Mutations in a minibinder against Thoeris protein ThsB

The target was the TIR-like domain-containing protein ThsB, from the bacterial Thoeris antiphage defense system. Its site comprised a loop, neighboring strands bearing tryptophans, and flanking lysines. No experiments were done, so all structures and binding outcomes here are computed predictions.

Target sequence: MINSYLRPCTYIAADWDSDSNAVQIIQKWNTDYRKSMSFKDAHDLVQARDNSLNCSIKASLSSRLDESHKFILIVGNNTKTVRSGSCQYCGSLNSYKHYCVRGHSTDYRSYIDFECEKAVRNGLQIVVLYNSGLIDKGKCPDIVKWKGTHKEMWSWSEYQWVWDYNKITTAIGE

Starting binder, 79 residues: MEKLKRAAKAALRLLNEEGVDGDRDVEQDLPNGLVLQIKAEPAESGDGELSYDPIDVKVINLNDDDDDDDNAIFFKVSQ

Backbone model:
Amino acid sequence: MINSYLRPCTYIAADWDSDSNAVQIIQKWNTDYRKSMSFKDAHDLVQARDNSLNCSIKASLSSRLDESHKFILIVGNNTKTVRSGSCQYCGSLNSYKHYCVRGHSTDYRSYIDFECEKAVRNGLQIVVLYNSGLIDKGKCPDIVKWKGTHKEMWSWSEYQWVWDYNKITTAIGE
Amino acid sequence: MEKLKRAAKAALRLLNEEGVDGDRDVEQDLPNGLVLQIKAEPAESGDGELSYDPIDVKVINLNDDDDDDDNAIFFKVSQ
Repeated sequence: MINSYLRPCTYIAADWDSDSNAVQIIQKWNTDYRKSMSFKDAHDLVQARDNSLNCSIKASLSSRLDESHKFILIVGNNTKTVRSGSCQYCGSLNSYKHYCVRGHSTDYRSYIDFECEKAVRNGLQIVVLYNSGLIDKGKCPDIVKWKGTHKEMWSWSEYQWVWDYNKITTAIGE
Repeated sequence: MEKLKRAAKAALRLLNEEGVDGDRDVEQDLPNGLVLQIKAEPAESGDGELSYDPIDVKVINLNDDDDDDDNAIFFKVSQ
């Protein structure tokens, strides 16, 4: 069996509406400093498949997580409360009977909750990065709150908070 | 000590800028193996504005392996 068990990708989960800046800086550094991370995430999949059922999107996310060895969660103010991906808001949900009218299993997890649970179940290396100058575990989804490496992404530079390249890349292992 | 107080004040300002939303228990890595820890709770000023009141501010030295956890430095920060 050749390298079929090698999982070369790095998966990034985030609330893109609120925290895209943190994802973008990591992606920019990956390019600018010629790092070898191959990123997977939910954002482009969700944008490209507006009419897809949330459960179908989650199946595709599961496949992307199966190709990954490292899971980066960006934690911001809305990470725990965002409900994008929950079957509660899927048009095929029968809310009286709590089932999908198309026969799929119901899944009330947001995409972020789903990603975190799959990353833990797959044994990925967990890295939690706070889009802040502070680590605030109260903002972190419970399943990863006490797992892996947790670091704040900003440091105080005299009169302003700045992205801390070295802290972040050390936490990521790059 | 004054560097640690400035770091704590910067952290408290950041908490207030992020918005008052219940009690906060946060930390920040500092150089040389130090960790700043802040516990803060909402407080209302006389004009009704909400801000965080720091109820516990301490610095822990992760490199200190003394057999005594009392090596934490506690101090008061005013805004």

The binder's first helix and first strand faced the target loop from Ser132 to Asp136 and the strand residues Lys151, Glu152, Trp154, Trp156 and Trp161. Mutations below are always in the binder, and the residues they contact are the target's. Each mutant was compared with the parent sequence, meaning the best design up to that point.

The first mutant changed aspartate 29 to serine. This strand aspartate had formed a salt bridge with Lys151 and a backbone hydrogen bond to Glu152, whose negative charge lay near its own. The mutation improved predicted binding. Ser29 kept the backbone bond and hydrogen-bonded to both Lys151 and Glu152, probably suiting this mixed-charge pair because a neutral hydroxyl repels neither. This became the parent sequence.

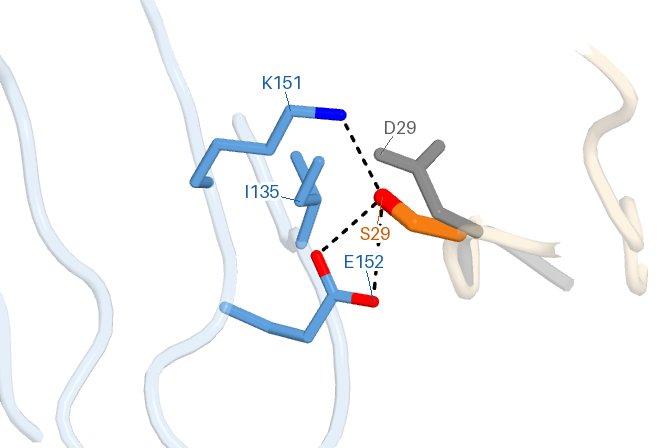
Aspartate 29 to serine near Lys151 and Glu152, with the old side chain gray, the new one orange and target residues blue. In every panel, a dashed line is a polar contact in that particular model; the text counts only contacts that most of the models share.

Next came alanine 10 to isoleucine, leucine 14 to isoleucine and glutamate 27 to valine. In the helix, Ala10 had rested against Trp156 and Trp161, and Leu14 against Gly133, Leu134, Trp154 and Trp161; the strand backbone at Glu27 had paired with Ile135. Modeling suggested much looser binding, and gave no reliable complex. Branching near the backbone may have fitted the helix face poorly, but the mutations could not be separated.

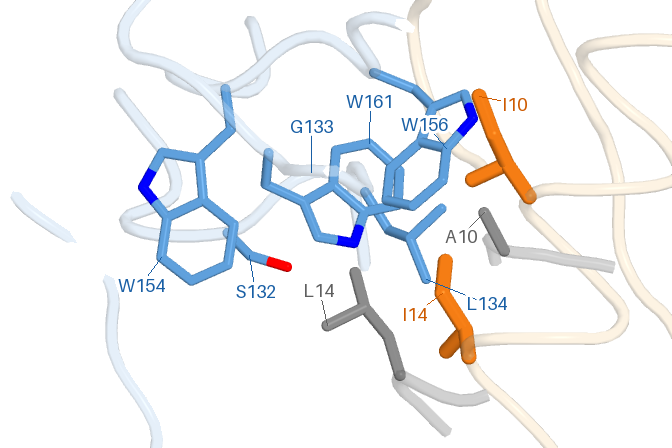
Leucine 14 and alanine 10, each to isoleucine, overlaid on the parent pose near Leu134, Trp154, Trp156 and Trp161.

Another mutant combined alanine 10 to valine, arginine 24 to glutamate and serine 29 to arginine. Ala10 had touched the tryptophans, Arg24 had made a salt bridge with Asp136, and Ser29 had bonded to Lys151 and Glu152. According to the model, binding likely fell sharply. The binder could not be placed with confidence. Glu24 facing Asp136, Arg29 beside Lys151 and crowding at position 10 were all possible causes.

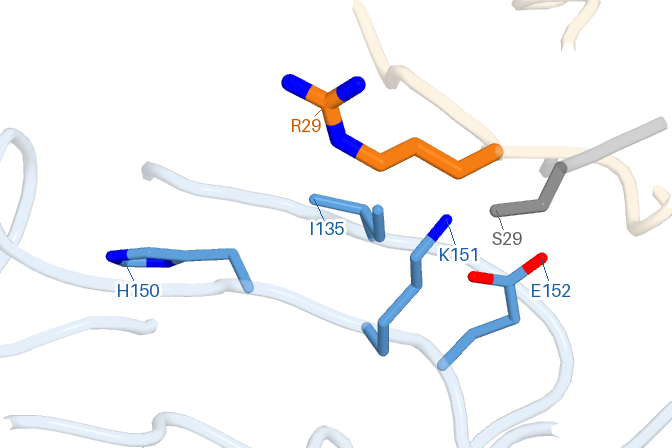
Serine 29 to arginine, overlaid on the parent pose near Lys151 and Glu152.

Arginine 13 to phenylalanine, leucine 14 to phenylalanine and glutamine 28 to lysine were tried together. Arg13 had no lasting contact, Leu14 lay between loop and tryptophans, and Gln28 lay against Trp161. Predicted binding got worse. Phe14 also reached Ser132, while Lys28 gained backbone hydrogen bonds and a salt bridge with Glu152 but approached Lys167. Ala10 lost its tryptophan contacts and Ser29 its bond to Lys151, suggesting that the new side chains had displaced their neighbors.

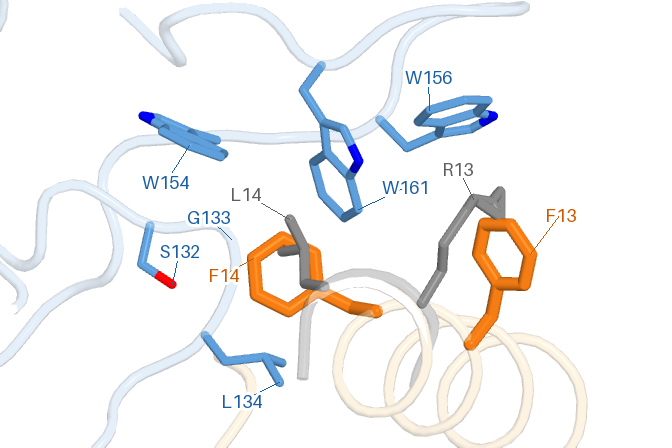
Leucine 14 and arginine 13, each to phenylalanine, with Gly133, Leu134, Trp154 and Trp161.

Glutamate 18 to glutamine altered a helix residue that had a salt bridge with Lys139 but sat near the like-charged Asp136. The computed consequence was little difference in binding. Gln18 hydrogen-bonded to Ser132 and Lys139, so losing both attraction and repulsion may have been an even trade. The parent sequence stayed.

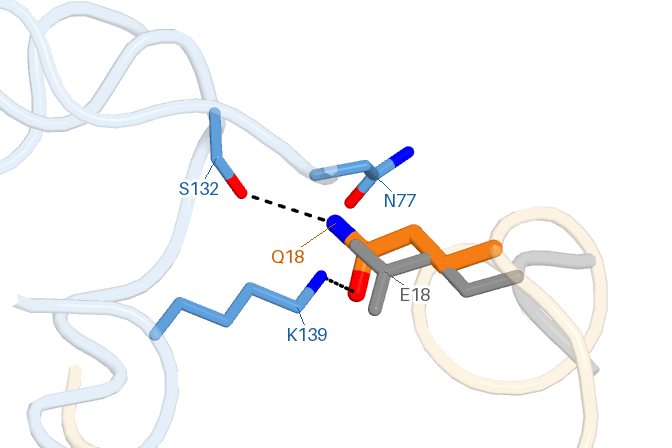
Glutamate 18 to glutamine, with Ser132 and Lys139.

Leucine 15 to glycine removed a helix side chain that had leaned on Leu134. This produced far weaker predicted binding, with no trustworthy arrangement of the two proteins. The likely cost was the lost hydrophobic contact, perhaps compounded by glycine's tendency to destabilize helices.

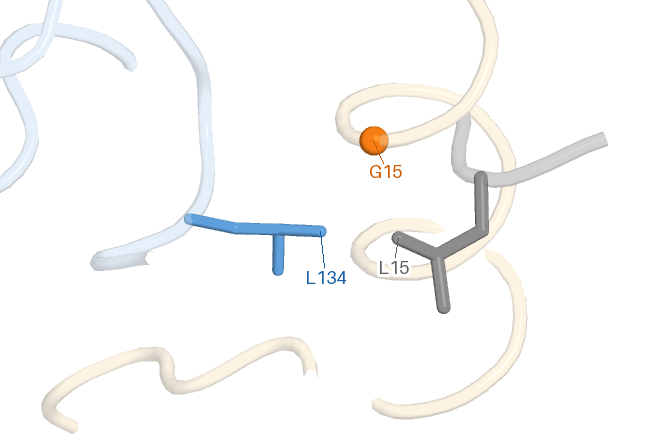
Leucine 15 to glycine, overlaid on the parent pose beside Leu134.

Glutamate 18 to glutamine returned alongside glycine 22 to glutamate and glutamine 28 to methionine. Glu18 had paired with Lys139, the loop residue Gly22 had no regular partner, and Gln28 had touched Trp161. The combination improved modeled binding. Gln18 again bonded to Ser132 and Lys139, Glu22 stayed clear, and Met28 contacted both Leu134 and Trp161. A flexible nonpolar chain between these hydrophobic residues was a plausible explanation, though it was not tested alone. All three mutations entered the parent sequence.

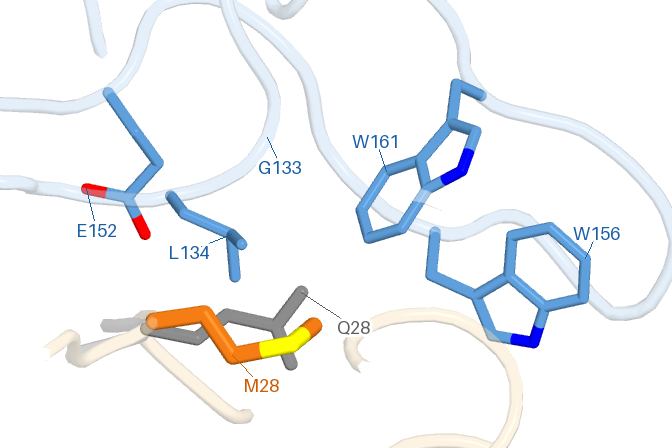
Glutamine 28 to methionine, with Leu134 and Trp161.

The next mutant carried lysine 3 to alanine, leucine 15 to methionine and glutamate 44 to aspartate. Of the old residues, only Leu15 had a steady contact, with Leu134. The modeled complex suggested looser binding. Met15 merely grazed Leu134, and although backbone hydrogen bonds appeared nearby, the salt bridge from Arg24 to Asp136 was lost. Methionine may have matched Leu134 less well than leucine did.

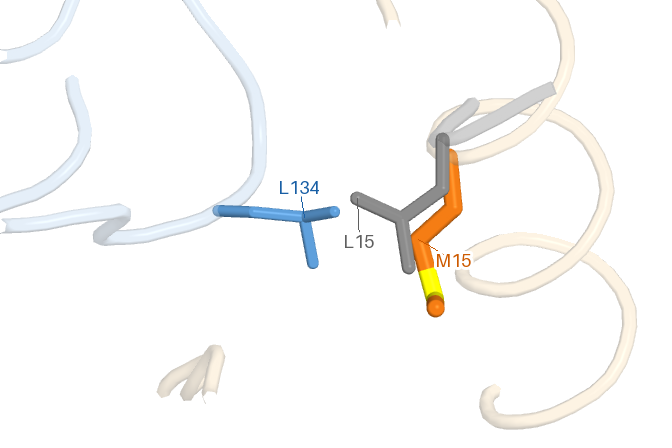
Leucine 15 to methionine, beside Leu134.

Leucine 14 to isoleucine was then combined with valine 26 to methionine and glutamate 27 to valine. Leu14 had bridged loop and tryptophans, Val26 had touched Leu134 and Asp136, and Glu27 had paired with Ile135. By the model's account, binding was likely much diminished. Ile14 and Val27 kept the old partners, but Met26 lost Leu134. That loss may have mattered, though the contacts hardly explained so large a drop.

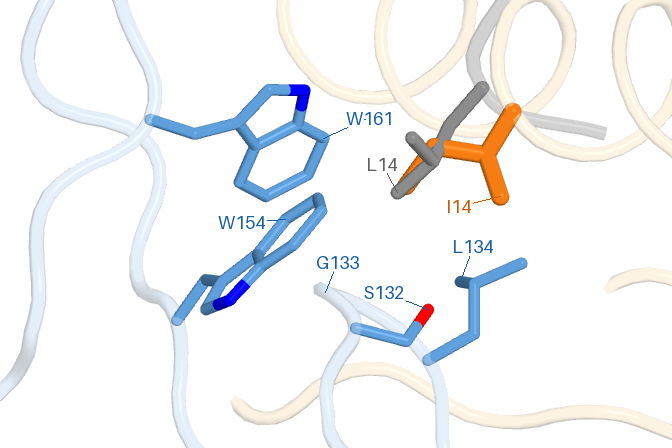
Leucine 14 to isoleucine, with Gly133, Leu134, Trp154 and Trp161.

Leucine 15 to alanine shortened the side chain that had met Leu134. Here predicted binding got much worse. Ala15 scarcely reached Leu134, and Met28 lost its contact there too. Since alanine favors helices, this suggested that the leucine side chain itself mattered, beyond any helix disruption by glycine.

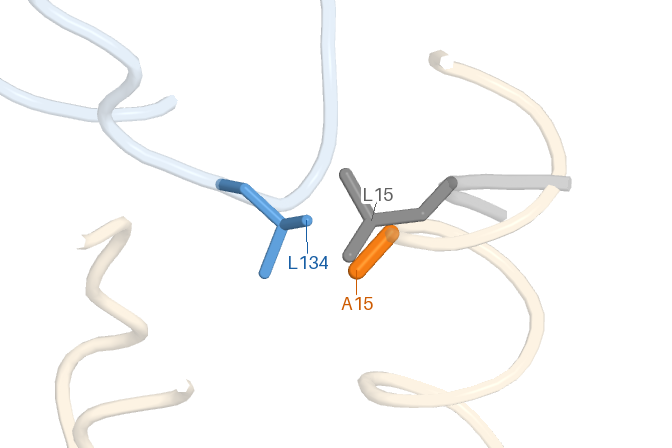
Leucine 15 to alanine, beside Leu134.

Leucine 14 to methionine replaced the residue nestled among Gly133, Leu134, Trp154 and Trp161. The predicted result was no appreciable difference. Met14 kept these partners and added Ser132, presumably because a flexible chain of similar size could fill the same space. The parent sequence retained leucine.

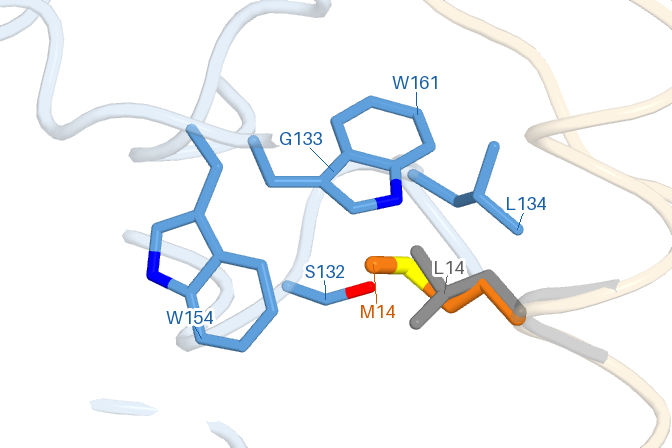
Leucine 14 to methionine, with Ser132, Leu134, Trp154 and Trp161.

Leucine 4 to phenylalanine, alanine 7 to leucine and proline 54 to serine followed. Ala7, in the helix, had just brushed Trp156, while the other two had no persistent contact. These mutations produced tighter predicted binding. Leu7 settled against Trp156, Phe4 and Ser54 stayed off the target, and Gln18 lost its bond to Lys139. Covering the tryptophan ring may have helped, as might changes within the binder's fold. This became the parent sequence.

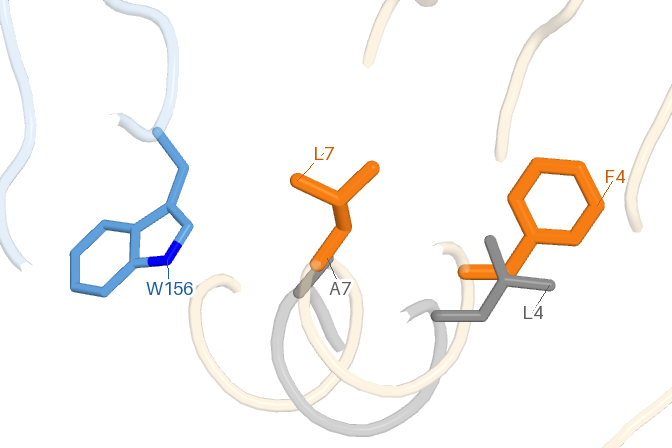
Alanine 7 to leucine and leucine 4 to phenylalanine, with Trp156.

A further mutant changed leucine 14 to phenylalanine, leucine 15 to tyrosine and glutamine 18 to asparagine. Both leucines had contacted Leu134, with Leu14 also reaching the tryptophans, and Gln18 had bonded to Ser132. The set greatly weakened predicted binding and left the binder's position uncertain. Adjacent aromatic rings may have crowded the loop, and asparagine may have been too short for Ser132.

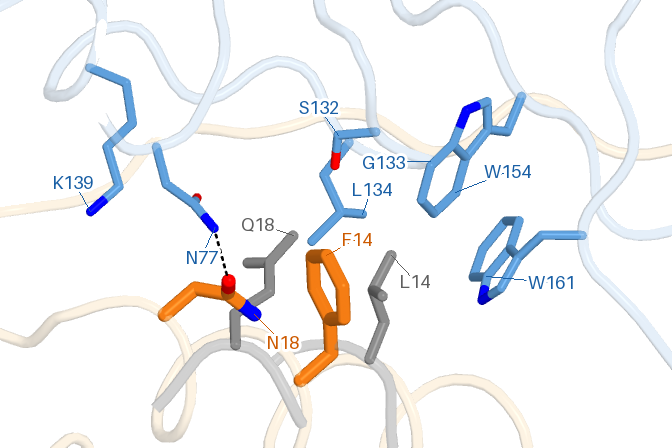
Leucine 14 to phenylalanine and glutamine 18 to asparagine, with Ser132, Leu134, Trp154 and Trp161.

Lysine 3 to glutamate and alanine 43 to valine accompanied a reversion, leucine 7 to alanine. Only Leu7 had consistently touched the target, at Trp156. The model suggested essentially unchanged binding. Ala7 made only glancing contact, while Gln18 regained Lys139 and Val26 reached Ile135. Either these changes compensated or Leu7 had contributed little to the earlier gain. The parent sequence was kept.

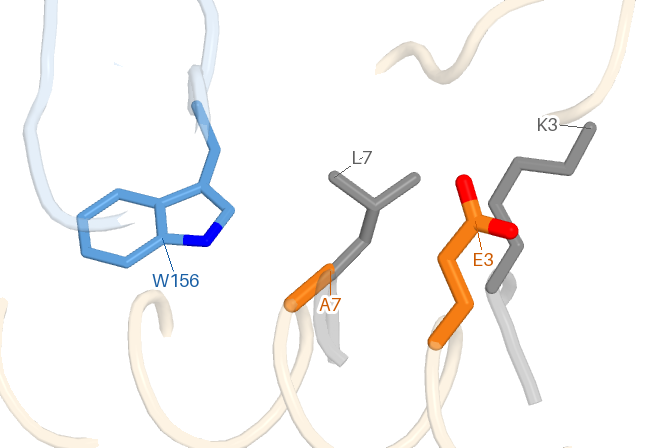
Leucine 7 to alanine and lysine 3 to glutamate, with Trp156.

The first strand then received aspartate 25 to tyrosine, valine 26 to leucine and glutamate 27 to lysine. Asp25 had skimmed Ile135 and Asp136, Val26 had touched Leu134 and Asp136, and Glu27 had paired with Ile135. Judging from the model, binding likely dropped steeply. No dependable complex emerged, so disturbed pairing between strand and loop was only a guess.

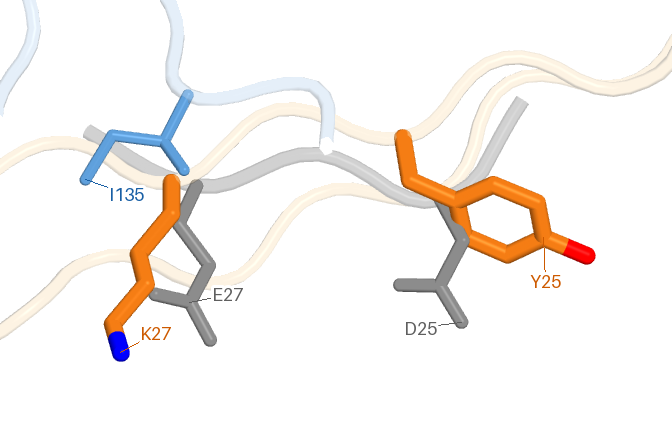
Glutamate 27 to lysine and aspartate 25 to tyrosine, overlaid on the parent pose beside Ile135.

Valine 26 to histidine, glutamate 27 to leucine and methionine 28 to threonine altered the same strand. Val26 and Glu27 had lain along the loop, and Met28 had spanned Leu134 and Trp161. With these, computed binding got far worse. His26 and Leu27 kept the old contacts. Thr28 hydrogen-bonded to Glu152 and the Gly133 backbone but lost Trp161, and Leu14 lost Gly133. The polar bonds apparently failed to make up for poorer hydrophobic packing.

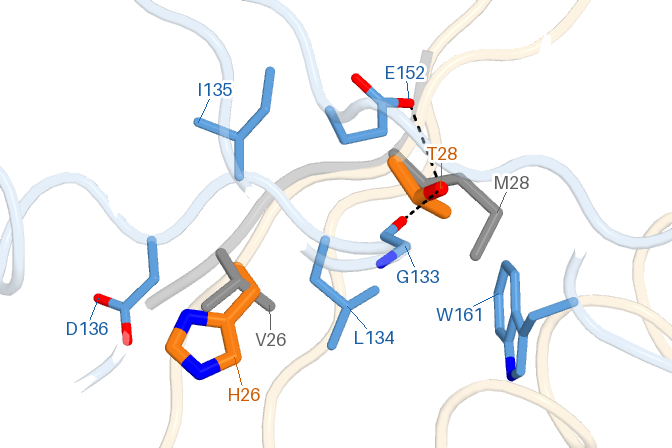
Methionine 28 to threonine and valine 26 to histidine, with Gly133, Leu134, Asp136, Glu152 and Trp161.

Glutamine 18 to serine, glutamate 27 to valine and methionine 28 to tryptophan made up another mutant. The old residues had met Ser132, the Ile135 backbone, and Leu134 with Trp161, respectively. The predicted consequence was a large loss of binding. Ser18 lost Ser132, Val27 kept the backbone bond, and Trp28 additionally reached Trp156. Ala10 lost Trp161 and Ser29 lost its side-chain hydrogen bonds, so the large ring may have pushed its neighbors away.

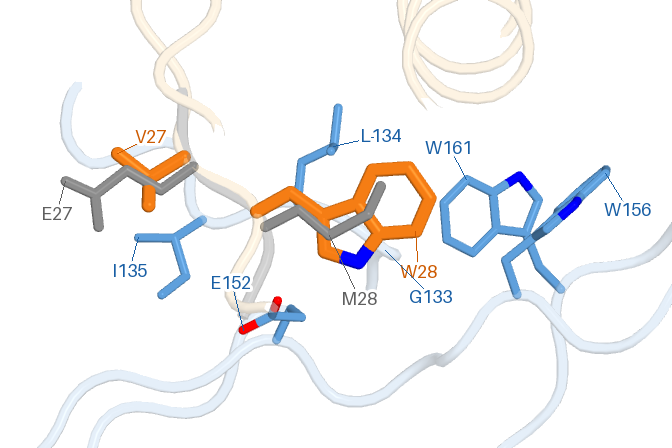
Methionine 28 to tryptophan and glutamate 27 to valine, with Leu134, Ile135, Trp156 and Trp161.

The best design carried Phe4, Leu7, Gln18, Glu22, Met28, Ser29 and Ser54, and was predicted to bind far better than the start, with a confidently modeled interface.

Final sequence: MEKFKRLAKAALRLLNEQGVDEDRDVEMSLPNGLVLQIKAEPAESGDGELSYDSIDVKVINLNDDDDDDDNAIFFKVSQ

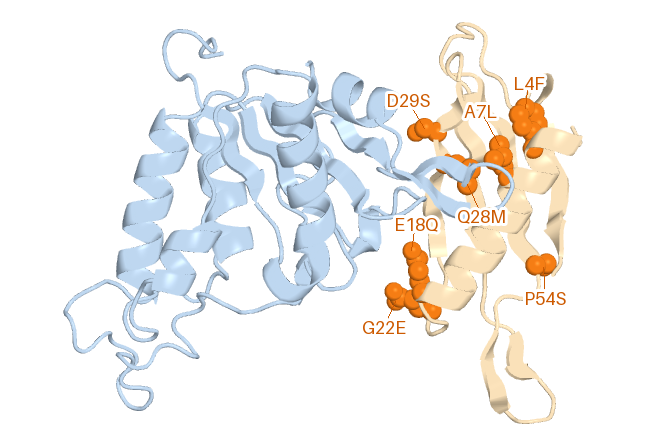
The whole final complex, with the target pale blue, the binder pale orange and side chains differing from the start as orange spheres.

Overall, the predictions favored moderately sized nonpolar side chains over the target's Leu134 and tryptophans: leucine at binder position 15, leucine or methionine at 14, alanine at 10, valine at 26 and methionine at 28, with leucine at 7 apparently optional. Around this core they favored backbone pairing from position 27 to Ile135, arginine at 24 opposite Asp136, glutamine or glutamate at 18, and a small neutral serine at 29 beside Lys151 and Glu152. The clearest thing to avoid was shrinking Leu15. Aromatics at 14, 15 or 28, branched residues at 10, isoleucine at 14, and replacements of Val26 or Glu27 also accompanied weaker predicted binding, though only in combined mutants, so their individual costs remained uncertain.